Binder mutations against an ArsR-type helix-turn-helix protein

The target is an HTH arsR-type domain-containing protein from unclassified Chloroflexota, possibly one domain of it: MSTDEVIERYRAHADICKVLTDPKRLMVLDALRGGERSVGELAAALGIMLPNASQHLAVLRSAGLVDGRRVGTSVLYRLAEPGIVEACDIIHAIVERRLEARPPIPVASAAAPADPVTTAISEVTAS

The starting design is a 92-residue minibinder: SNGNKTVRELMKEFFKEFGDWDFDNYEMQSAGASNAALAKANRKTIAIFSDILEQAQEVEPKGELDRQLKKVLLAQIRSSLKFPREKLAAVT

Predicted starting complex, target first:
Amino acid sequence: MSTDEVIERYRAHADICKVLTDPKRLMVLDALRGGERSVGELAAALGIMLPNASQHLAVLRSAGLVDGRRVGTSVLYRLAEPGIVEACDIIHAIVERRLEARPPIPVASAAAPADPVTTAISEVTAS
Amino acid sequence: SNGNKTVRELMKEFFKEFGDWDFDNYEMQSAGASNAALAKANRKTIAIFSDILEQAQEVEPKGELDRQLKKVLLAQIRSSLKFPREKLAAVT
């Protein structure tokens, strides 16, 4: 294998990694771990506007990490490469280990339960 | 007539229409659709979103939660309209 061919393989790898450099895109991938979701469900779960969710999905679809399909009258998105979340889990474990080396953030300090507005939006967007 | 939908019904309708536009817009661009086809699709989307916006502006919310949902719905539609308008302008 030539040096140019080796470099092109690393370039392809780096292109996938660029997709992972946005926290909201990481959250989209994680939200799809358990099954298919509409763009509305993703926007509500992440607390972002529909156009922002659309832009993240377009990037993920273009990279081949997410697929969209029509199911009845709905459009649902799923992981096209389920292995990507395993890779993200490894990175997450490194992050968690480094955070544990700092003063801990209390688990019980989690914010109050989801507010009624967010809950209602999720109920409306559920297919 | 345009008077009987609730805030939640309009929100459900809008999120469905947005999902359809989002999927179709991606598919058309990936397939290399012509500027004319893109313009036609975006004009249709602008009309659909604008009609829902008009209804959302006129709906009477039923209680404080509905008032907050109406504010969110209006913001979502207004934010979403800027993209098909920009895409239409880019090809006309």

The site combines nonpolar target residues (Val39, Met49, Leu50, Pro51 and Ala58), the hydroxyls of Ser54 and Tyr77, the positive charges of Arg61 and Arg70, and a helical stretch from Pro116 to Thr125. The binder meets it with helices 1 and 3. All structures and outcomes here are computed, so every statement about binding is a prediction rather than a measurement.

Each mutant is made from the best design so far and compared with it. Mutations always refer to the binder.

1. In binder helix 1, Phe14 rests on target Leu50, and Phe18 lies against target Val39, Leu50, Pro51 and Ser54. What happens with Phe14Thr and Phe18Leu together? Result: The mutant comes out behind in the prediction. Thr14 has no lasting contact, Leu18 keeps only Leu50 and Pro51, and the binder shifts. Binder Arg8 gains a salt bridge to target Glu123 and binder Trp21 reaches Pro51 and Ser54, but binder Asp20 loses its bridge to target Arg70. The smaller side chains probably cover the nonpolar patch less well, though their effects cannot be separated here.

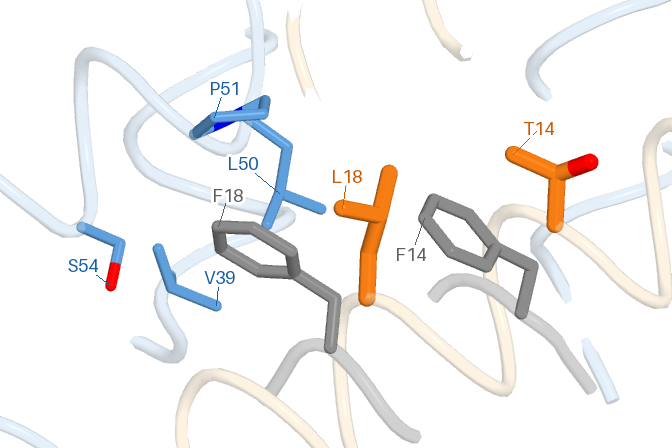
Phe14Thr and Phe18Leu beside target Val39, Leu50, Pro51 and Ser54, with old side chains in gray, new ones in orange and target residues in blue. Only one of the repeated predictions is pictured each time, with dashes for its possible hydrogen bonds; the discussion ignores those that don't recur across predictions.

2. Asp22, in helix 1, hydrogen-bonds to target Ser54 and Tyr77. How does Asp22Val fare? Result: It falls far behind in the prediction. Val22 still touches Ser54, but the hydrogen bonds disappear, as does the contact of binder Tyr26 with target Ala58. A nonpolar side chain probably leaves the target's hydroxyls without a partner.

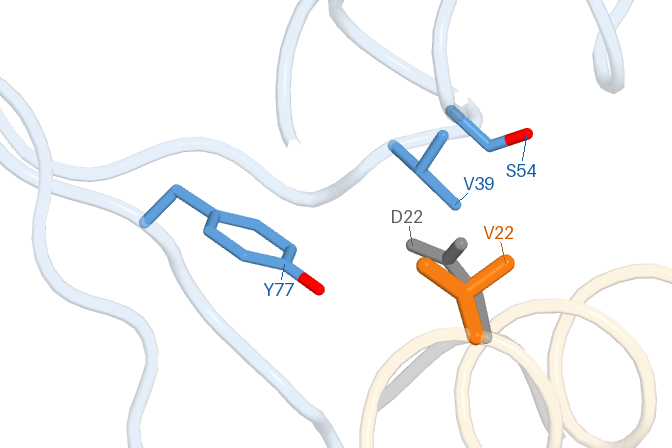
Asp22Val with target Val39, Ser54 and Tyr77.

3. Lys12, in helix 1, leans on target Val124. What does Lys12Arg do? Result: The prediction is about level. Arg12 only grazes target Glu123, Val124 and Ala126, suggesting a peripheral position where either long, positive side chain serves.

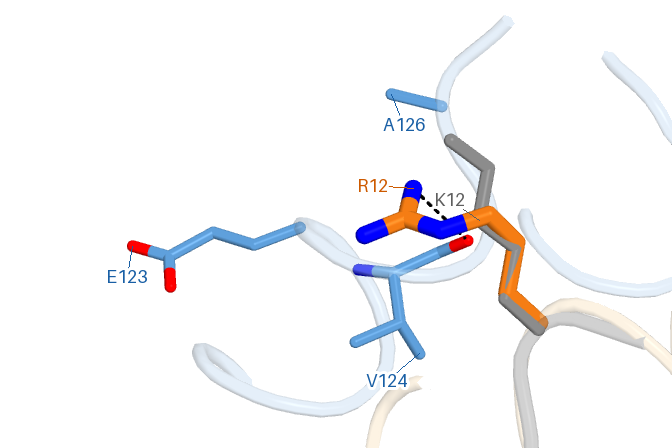
Lys12Arg with target Glu123, Val124 and Ala126.

4. Phe18 covers target Val39, Leu50, Pro51 and Ser54, while Leu65, in helix 3, meets target Pro116 and Val117. What follows from Phe18Leu with Leu65Ser? Result: This pair comes out far behind, and the prediction cannot place the binder reliably. Removing nonpolar bulk from separate parts of the interface is a plausible cause, but neither mutation can be blamed alone.

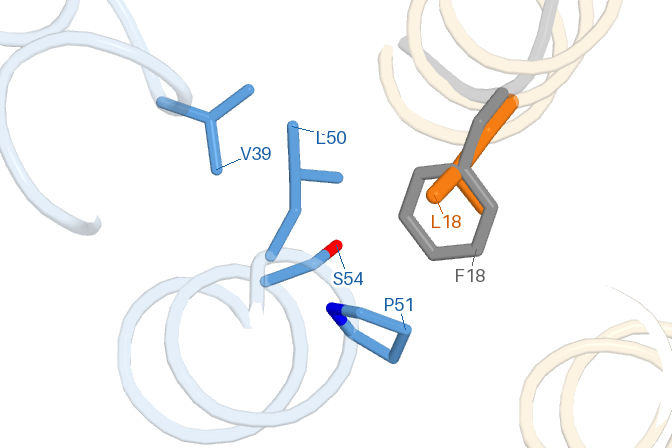
Phe18Leu with target Val39, Leu50, Pro51 and Ser54.

5. Arg8, early in helix 1, lies against target Val124. Does Arg8Gln change the picture? Result: The mutant is neither ahead nor behind in the prediction. Gln8 just brushes Val124, so neither the charge nor the closer contact of arginine appears important.

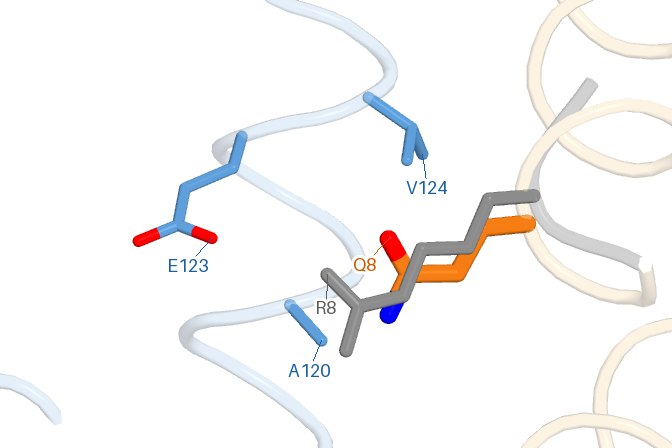
Arg8Gln with target Ala120, Glu123 and Val124.

6. Phe18 spreads its ring over target Val39, Leu50, Pro51 and Ser54. What is the effect of Phe18Met? Result: The prediction puts it far behind, with no dependable binding arrangement. Methionine is nonpolar but narrow and flexible, so the site seems to want the shape of a broad, rigid ring as well as its greasiness.

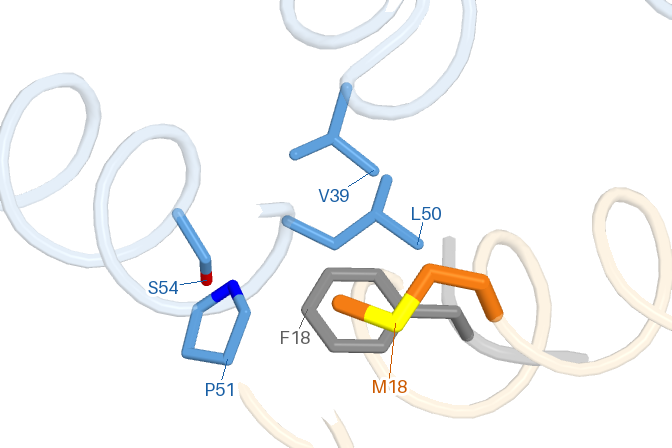
Phe18Met with target Val39, Leu50, Pro51 and Ser54.

7. Tyr26, in helix 1, touches target Ala58 and Arg61 and hydrogen-bonds to the backbone of Ser62. Gln76, in helix 3, touches target Met49 and Leu50 and hydrogen-bonds to the Leu50 backbone. How do Tyr26His and Gln76Leu fare together? Result: They land far behind in the prediction, and the binder's placement becomes uncertain. Histidine offers a smaller, more polar ring, and a leucine side chain cannot hydrogen-bond. Either change, or both, could be responsible.

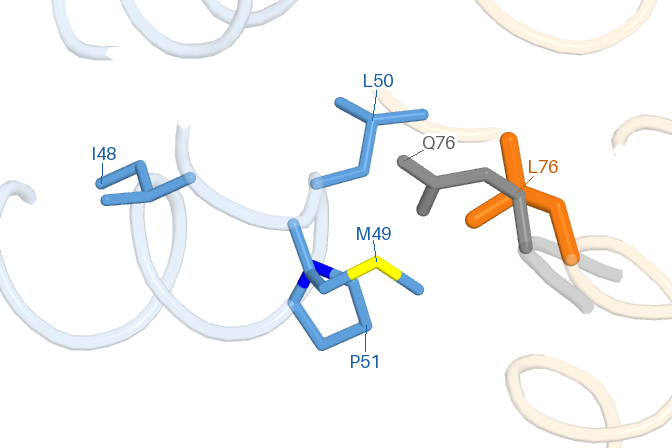
Gln76Leu with target Ile48, Met49, Leu50 and Pro51.

8. Met11, in helix 1, sits against target Ile121 and Val124. What comes of Met11Phe? Result: The two designs come out roughly even in the prediction. Phe11 touches the same residues, so this nonpolar surface seems to accept a chain or a ring equally well.

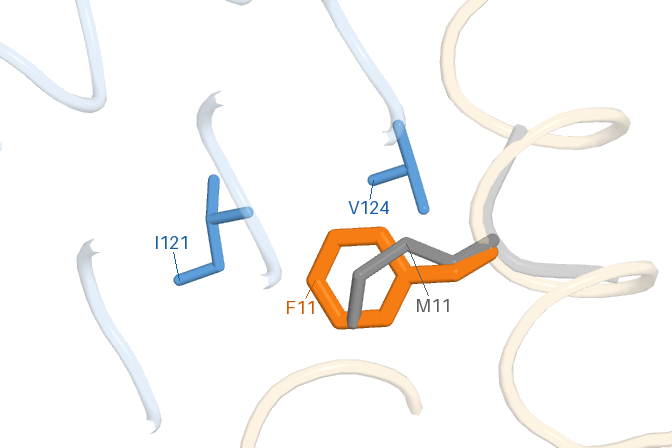
Met11Phe with target Ile121 and Val124.

9. In helix 1, Phe15 contacts target Gly40, Leu50, Ile121 and Thr125, and Lys16 skims target Thr73. What happens with Phe15Tyr and Lys16Phe? Result: The prediction hardly moves. Tyr15 keeps the same partners, and Phe16 settles against Thr73. The added hydroxyl seems tolerated and the added ring brings no evident gain, although opposing effects could cancel.

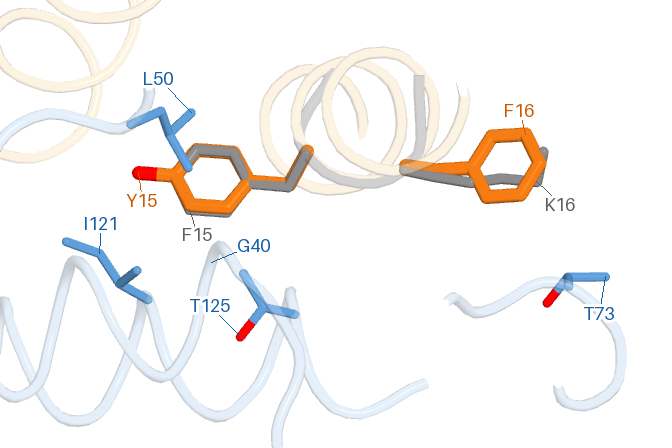
Phe15Tyr and Lys16Phe with target Gly40, Leu50, Thr73, Ile121 and Thr125.

10. Asp22 makes hydrogen bonds with target Ser54 and Tyr77. Where does Asp22Tyr leave the design? Result: It ends up far behind in the prediction, without a trustworthy position on the target. Tyrosine can hydrogen-bond, but it is bulky and uncharged. Taken with Asp22Val, this suggests that the spot needs a compact, polar acceptor.

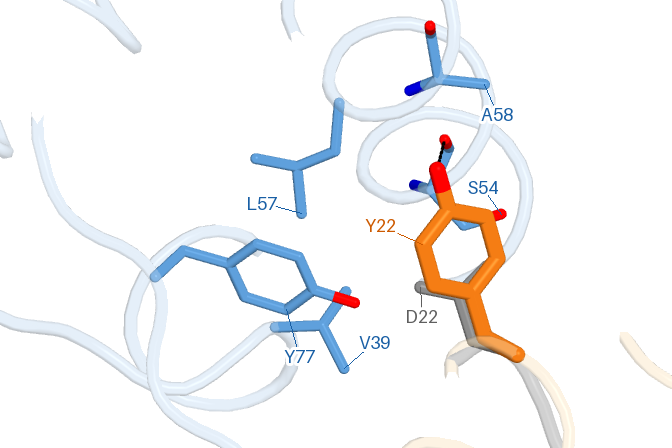
Asp22Tyr with target Val39, Ser54, Leu57, Ala58 and Tyr77.

11. The Phe18 side chain meets target Val39, Leu50, Pro51 and Ser54. What does Phe18Gly do? Result: Far behind in the prediction, this mutant finds no reliable seat on the target. Glycine removes the side chain and may also loosen helix 1. Like the leucine and methionine mutants, it points to a need for the ring.

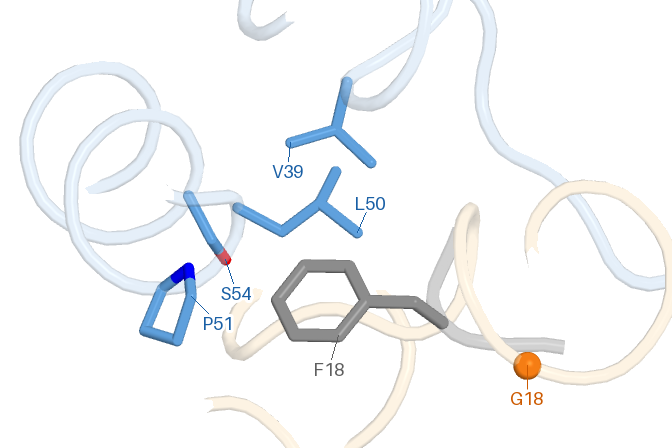
Phe18Gly with target Val39, Leu50, Pro51 and Ser54.

12. Phe83, in helix 3, rests on target Pro51. How does Phe83Tyr compare? Result: It draws about level in the prediction. Tyr83 gives up the Pro51 contact and lightly touches target Gln55, which suggests that the exact placement of this ring matters little.

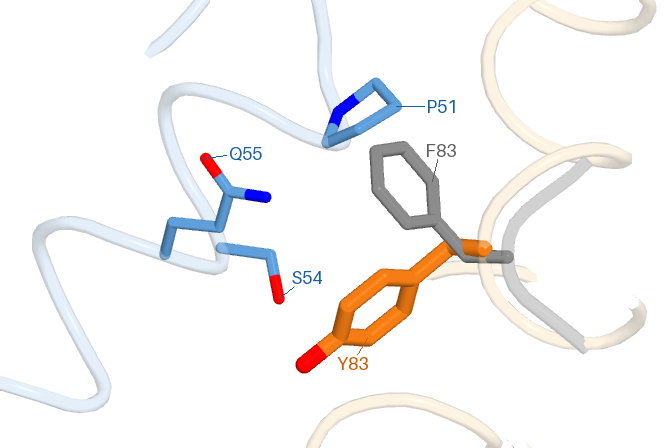
Phe83Tyr with target Pro51, Ser54 and Gln55.

13. Phe14 lies on target Leu50. What is the outcome of Phe14Thr alone? Result: The mutant drops far behind in the prediction. Thr14 makes no persistent contact, and a new one between binder Ser79 and target Pro51 does not compensate. Threonine is probably too short to cover Leu50. Mutant 1 carries the same mutation yet loses less; its shifted binding position may be why, but the contacts do not settle this.

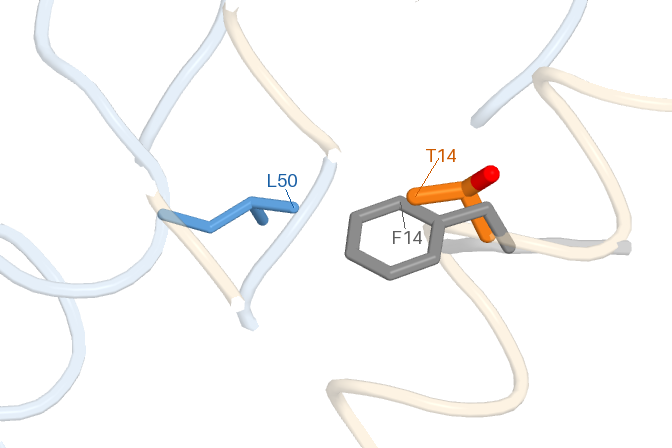
Phe14Thr with target Leu50.

14. Glu27, in helix 1, forms a salt bridge with target Arg61. What follows from Glu27His? Result: The prediction places it behind. His27 holds no regular contact, and binder Phe23 also loses touch with Arg61, although binder Ser79 reaches target Pro51. The negative charge probably both attracts the arginine and holds it near the Phe23 ring.

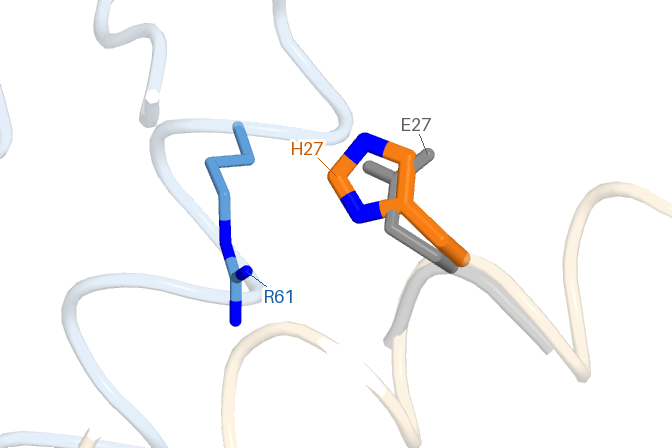
Glu27His with target Arg61.

15. Tyr26 lies against target Ala58 and Arg61 and hydrogen-bonds to the Ser62 backbone. Gln76 lies against target Met49 and Leu50 and hydrogen-bonds to the Leu50 backbone. How do Tyr26Phe and Gln76Asn fare together? Result: The pair comes out ahead in the prediction, and both mutations are carried forward. Phe26 keeps Ala58 and Arg61 without the hydrogen bond, while Asn76 keeps everything glutamine had. Unlike mutant 7, this one preserves a six-membered ring and an amide. That may explain why it is tolerated, but the contacts do not explain the gain or show which mutation supplies it.

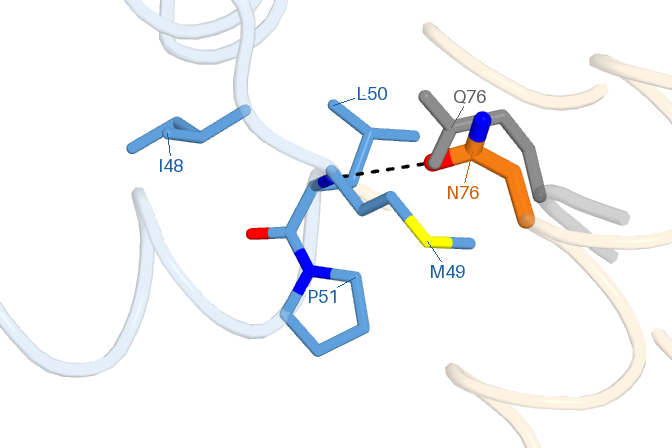
Gln76Asn with target Ile48, Met49, Leu50 and Pro51.

16. Pro84, in helix 3, has no regular contact with the target. What does Pro84Val do? Result: It moves ahead in the prediction and joins Phe26 and Asn76 in the best design so far. Val84 also stays clear of the target. However, binder Ala75 now meets target Met49 and binder Phe83 meets target Ser54, while binder Phe18 loses target Pro51. Proline tends to distort helices, so replacing it may let helix 3 settle more closely against the site.

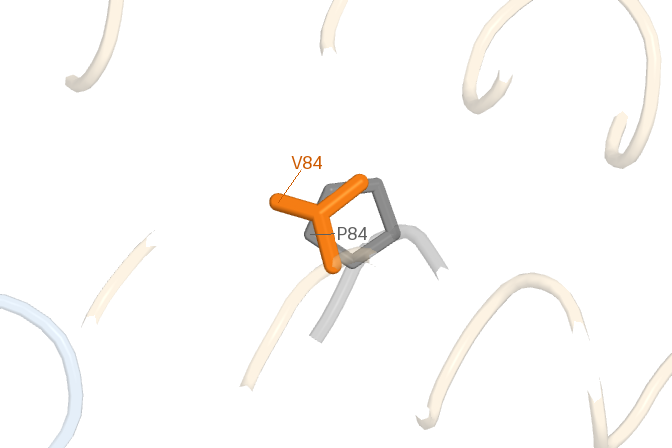
Pro84Val, with no target residue near enough to be drawn.

17. Phe23, in helix 1, contacts target Arg61, Gly68, Arg69, Arg70 and Val75. What comes of Phe23Tyr? Result: The prediction shows no real difference. Tyr23 loses Arg61 but keeps the rest, suggesting that either ring can lie on these target strands.

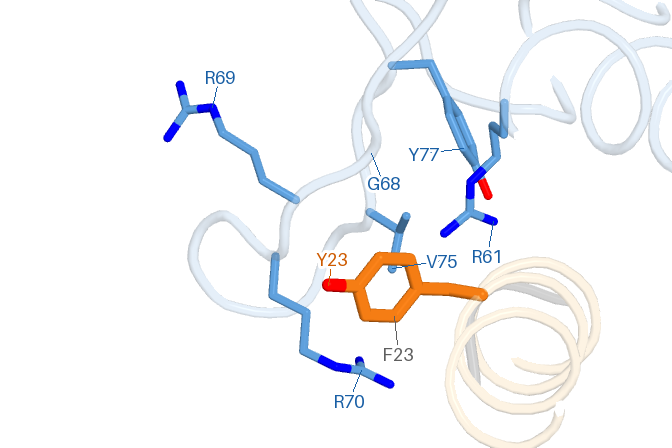
Phe23Tyr with target Arg61, Gly68, Arg69, Arg70, Val75 and Tyr77.

18. Asn76 touches target Met49 and Leu50 and hydrogen-bonds to the Leu50 backbone. What happens when Asn76Gln restores the starting residue? Result: The mutant comes out about even in the prediction. Gln76 makes the same contacts, though binder Ala75 loses target Met49. Either amide seems to serve, which points to Tyr26Phe as the likelier source of the gain in mutant 15, with the caveat that Val84 is now present too.

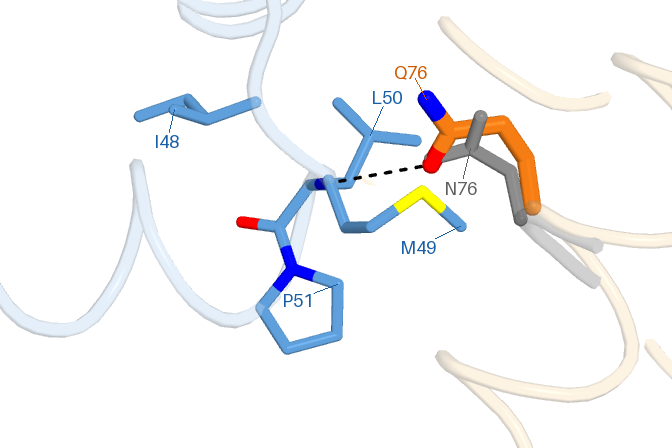
Asn76Gln with target Ile48, Met49, Leu50 and Pro51.

19. Asp20, in helix 1, forms a salt bridge with target Arg70. How does Asp20Ser fare? Result: It stays level with the best design so far in the prediction. Ser20 hydrogen-bonds to Arg70 instead. A neutral polar partner may be enough because binder Asp24 also offers that arginine a negative charge.

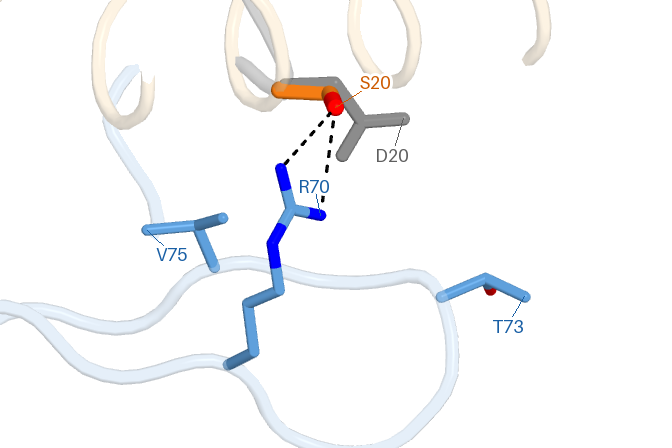
Asp20Ser with target Arg70, Thr73 and Val75.

The best design overall is mutant 16, which carries Tyr26Phe, Gln76Asn and Pro84Val. It comes out far ahead of the starting design in the prediction, and its interface is modelled with confidence.

Its sequence is: SNGNKTVRELMKEFFKEFGDWDFDNFEMQSAGASNAALAKANRKTIAIFSDILEQAQEVEPKGELDRQLKKVLLANIRSSLKFVREKLAAVT

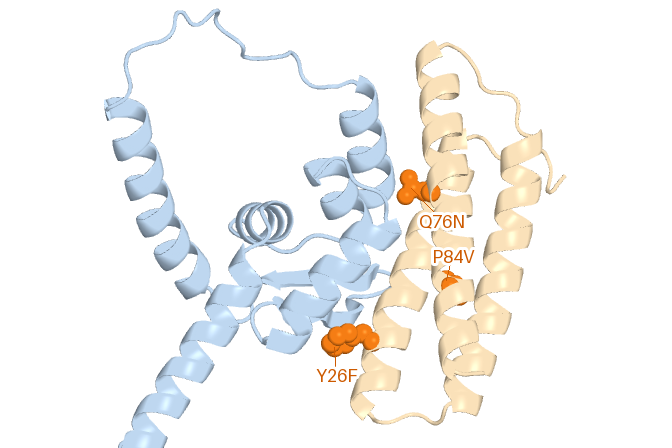
The whole final complex, with the target in pale blue, the binder in pale orange and the side chains that differ from the start as orange spheres.

Against this target, the predictions favor aromatic cover for the nonpolar patch around target Leu50, together with well-placed polar partners. Binder Phe14 and Phe18 carry that patch, with an aromatic residue at position 15 alongside. Binder Asp22 supplies a compact acceptor for target Ser54 and Tyr77, and binder Glu27 supplies a negative charge for target Arg61.

Elsewhere on the binder, the predictions accept phenylalanine or tyrosine at position 23, against the target strands, and lean toward phenylalanine at 26, against target Ala58 and Arg61. Either amide suits position 76, beside the backbone of target Leu50. Valine is favored over proline at 84, apparently through an indirect effect on helix 3. Binder positions 8, 11, 12, 16, 20 and 83 tolerate the replacements tried. Binder Asp24, Leu65, Gln68 and Leu69 also touch the target, but none is tested alone.

The predictions argue against smaller, non-aromatic side chains at binder positions 14 and 18, a nonpolar or bulky residue at 22, and loss of the acid at 27. They also disfavor histidine at 26 combined with leucine at 76.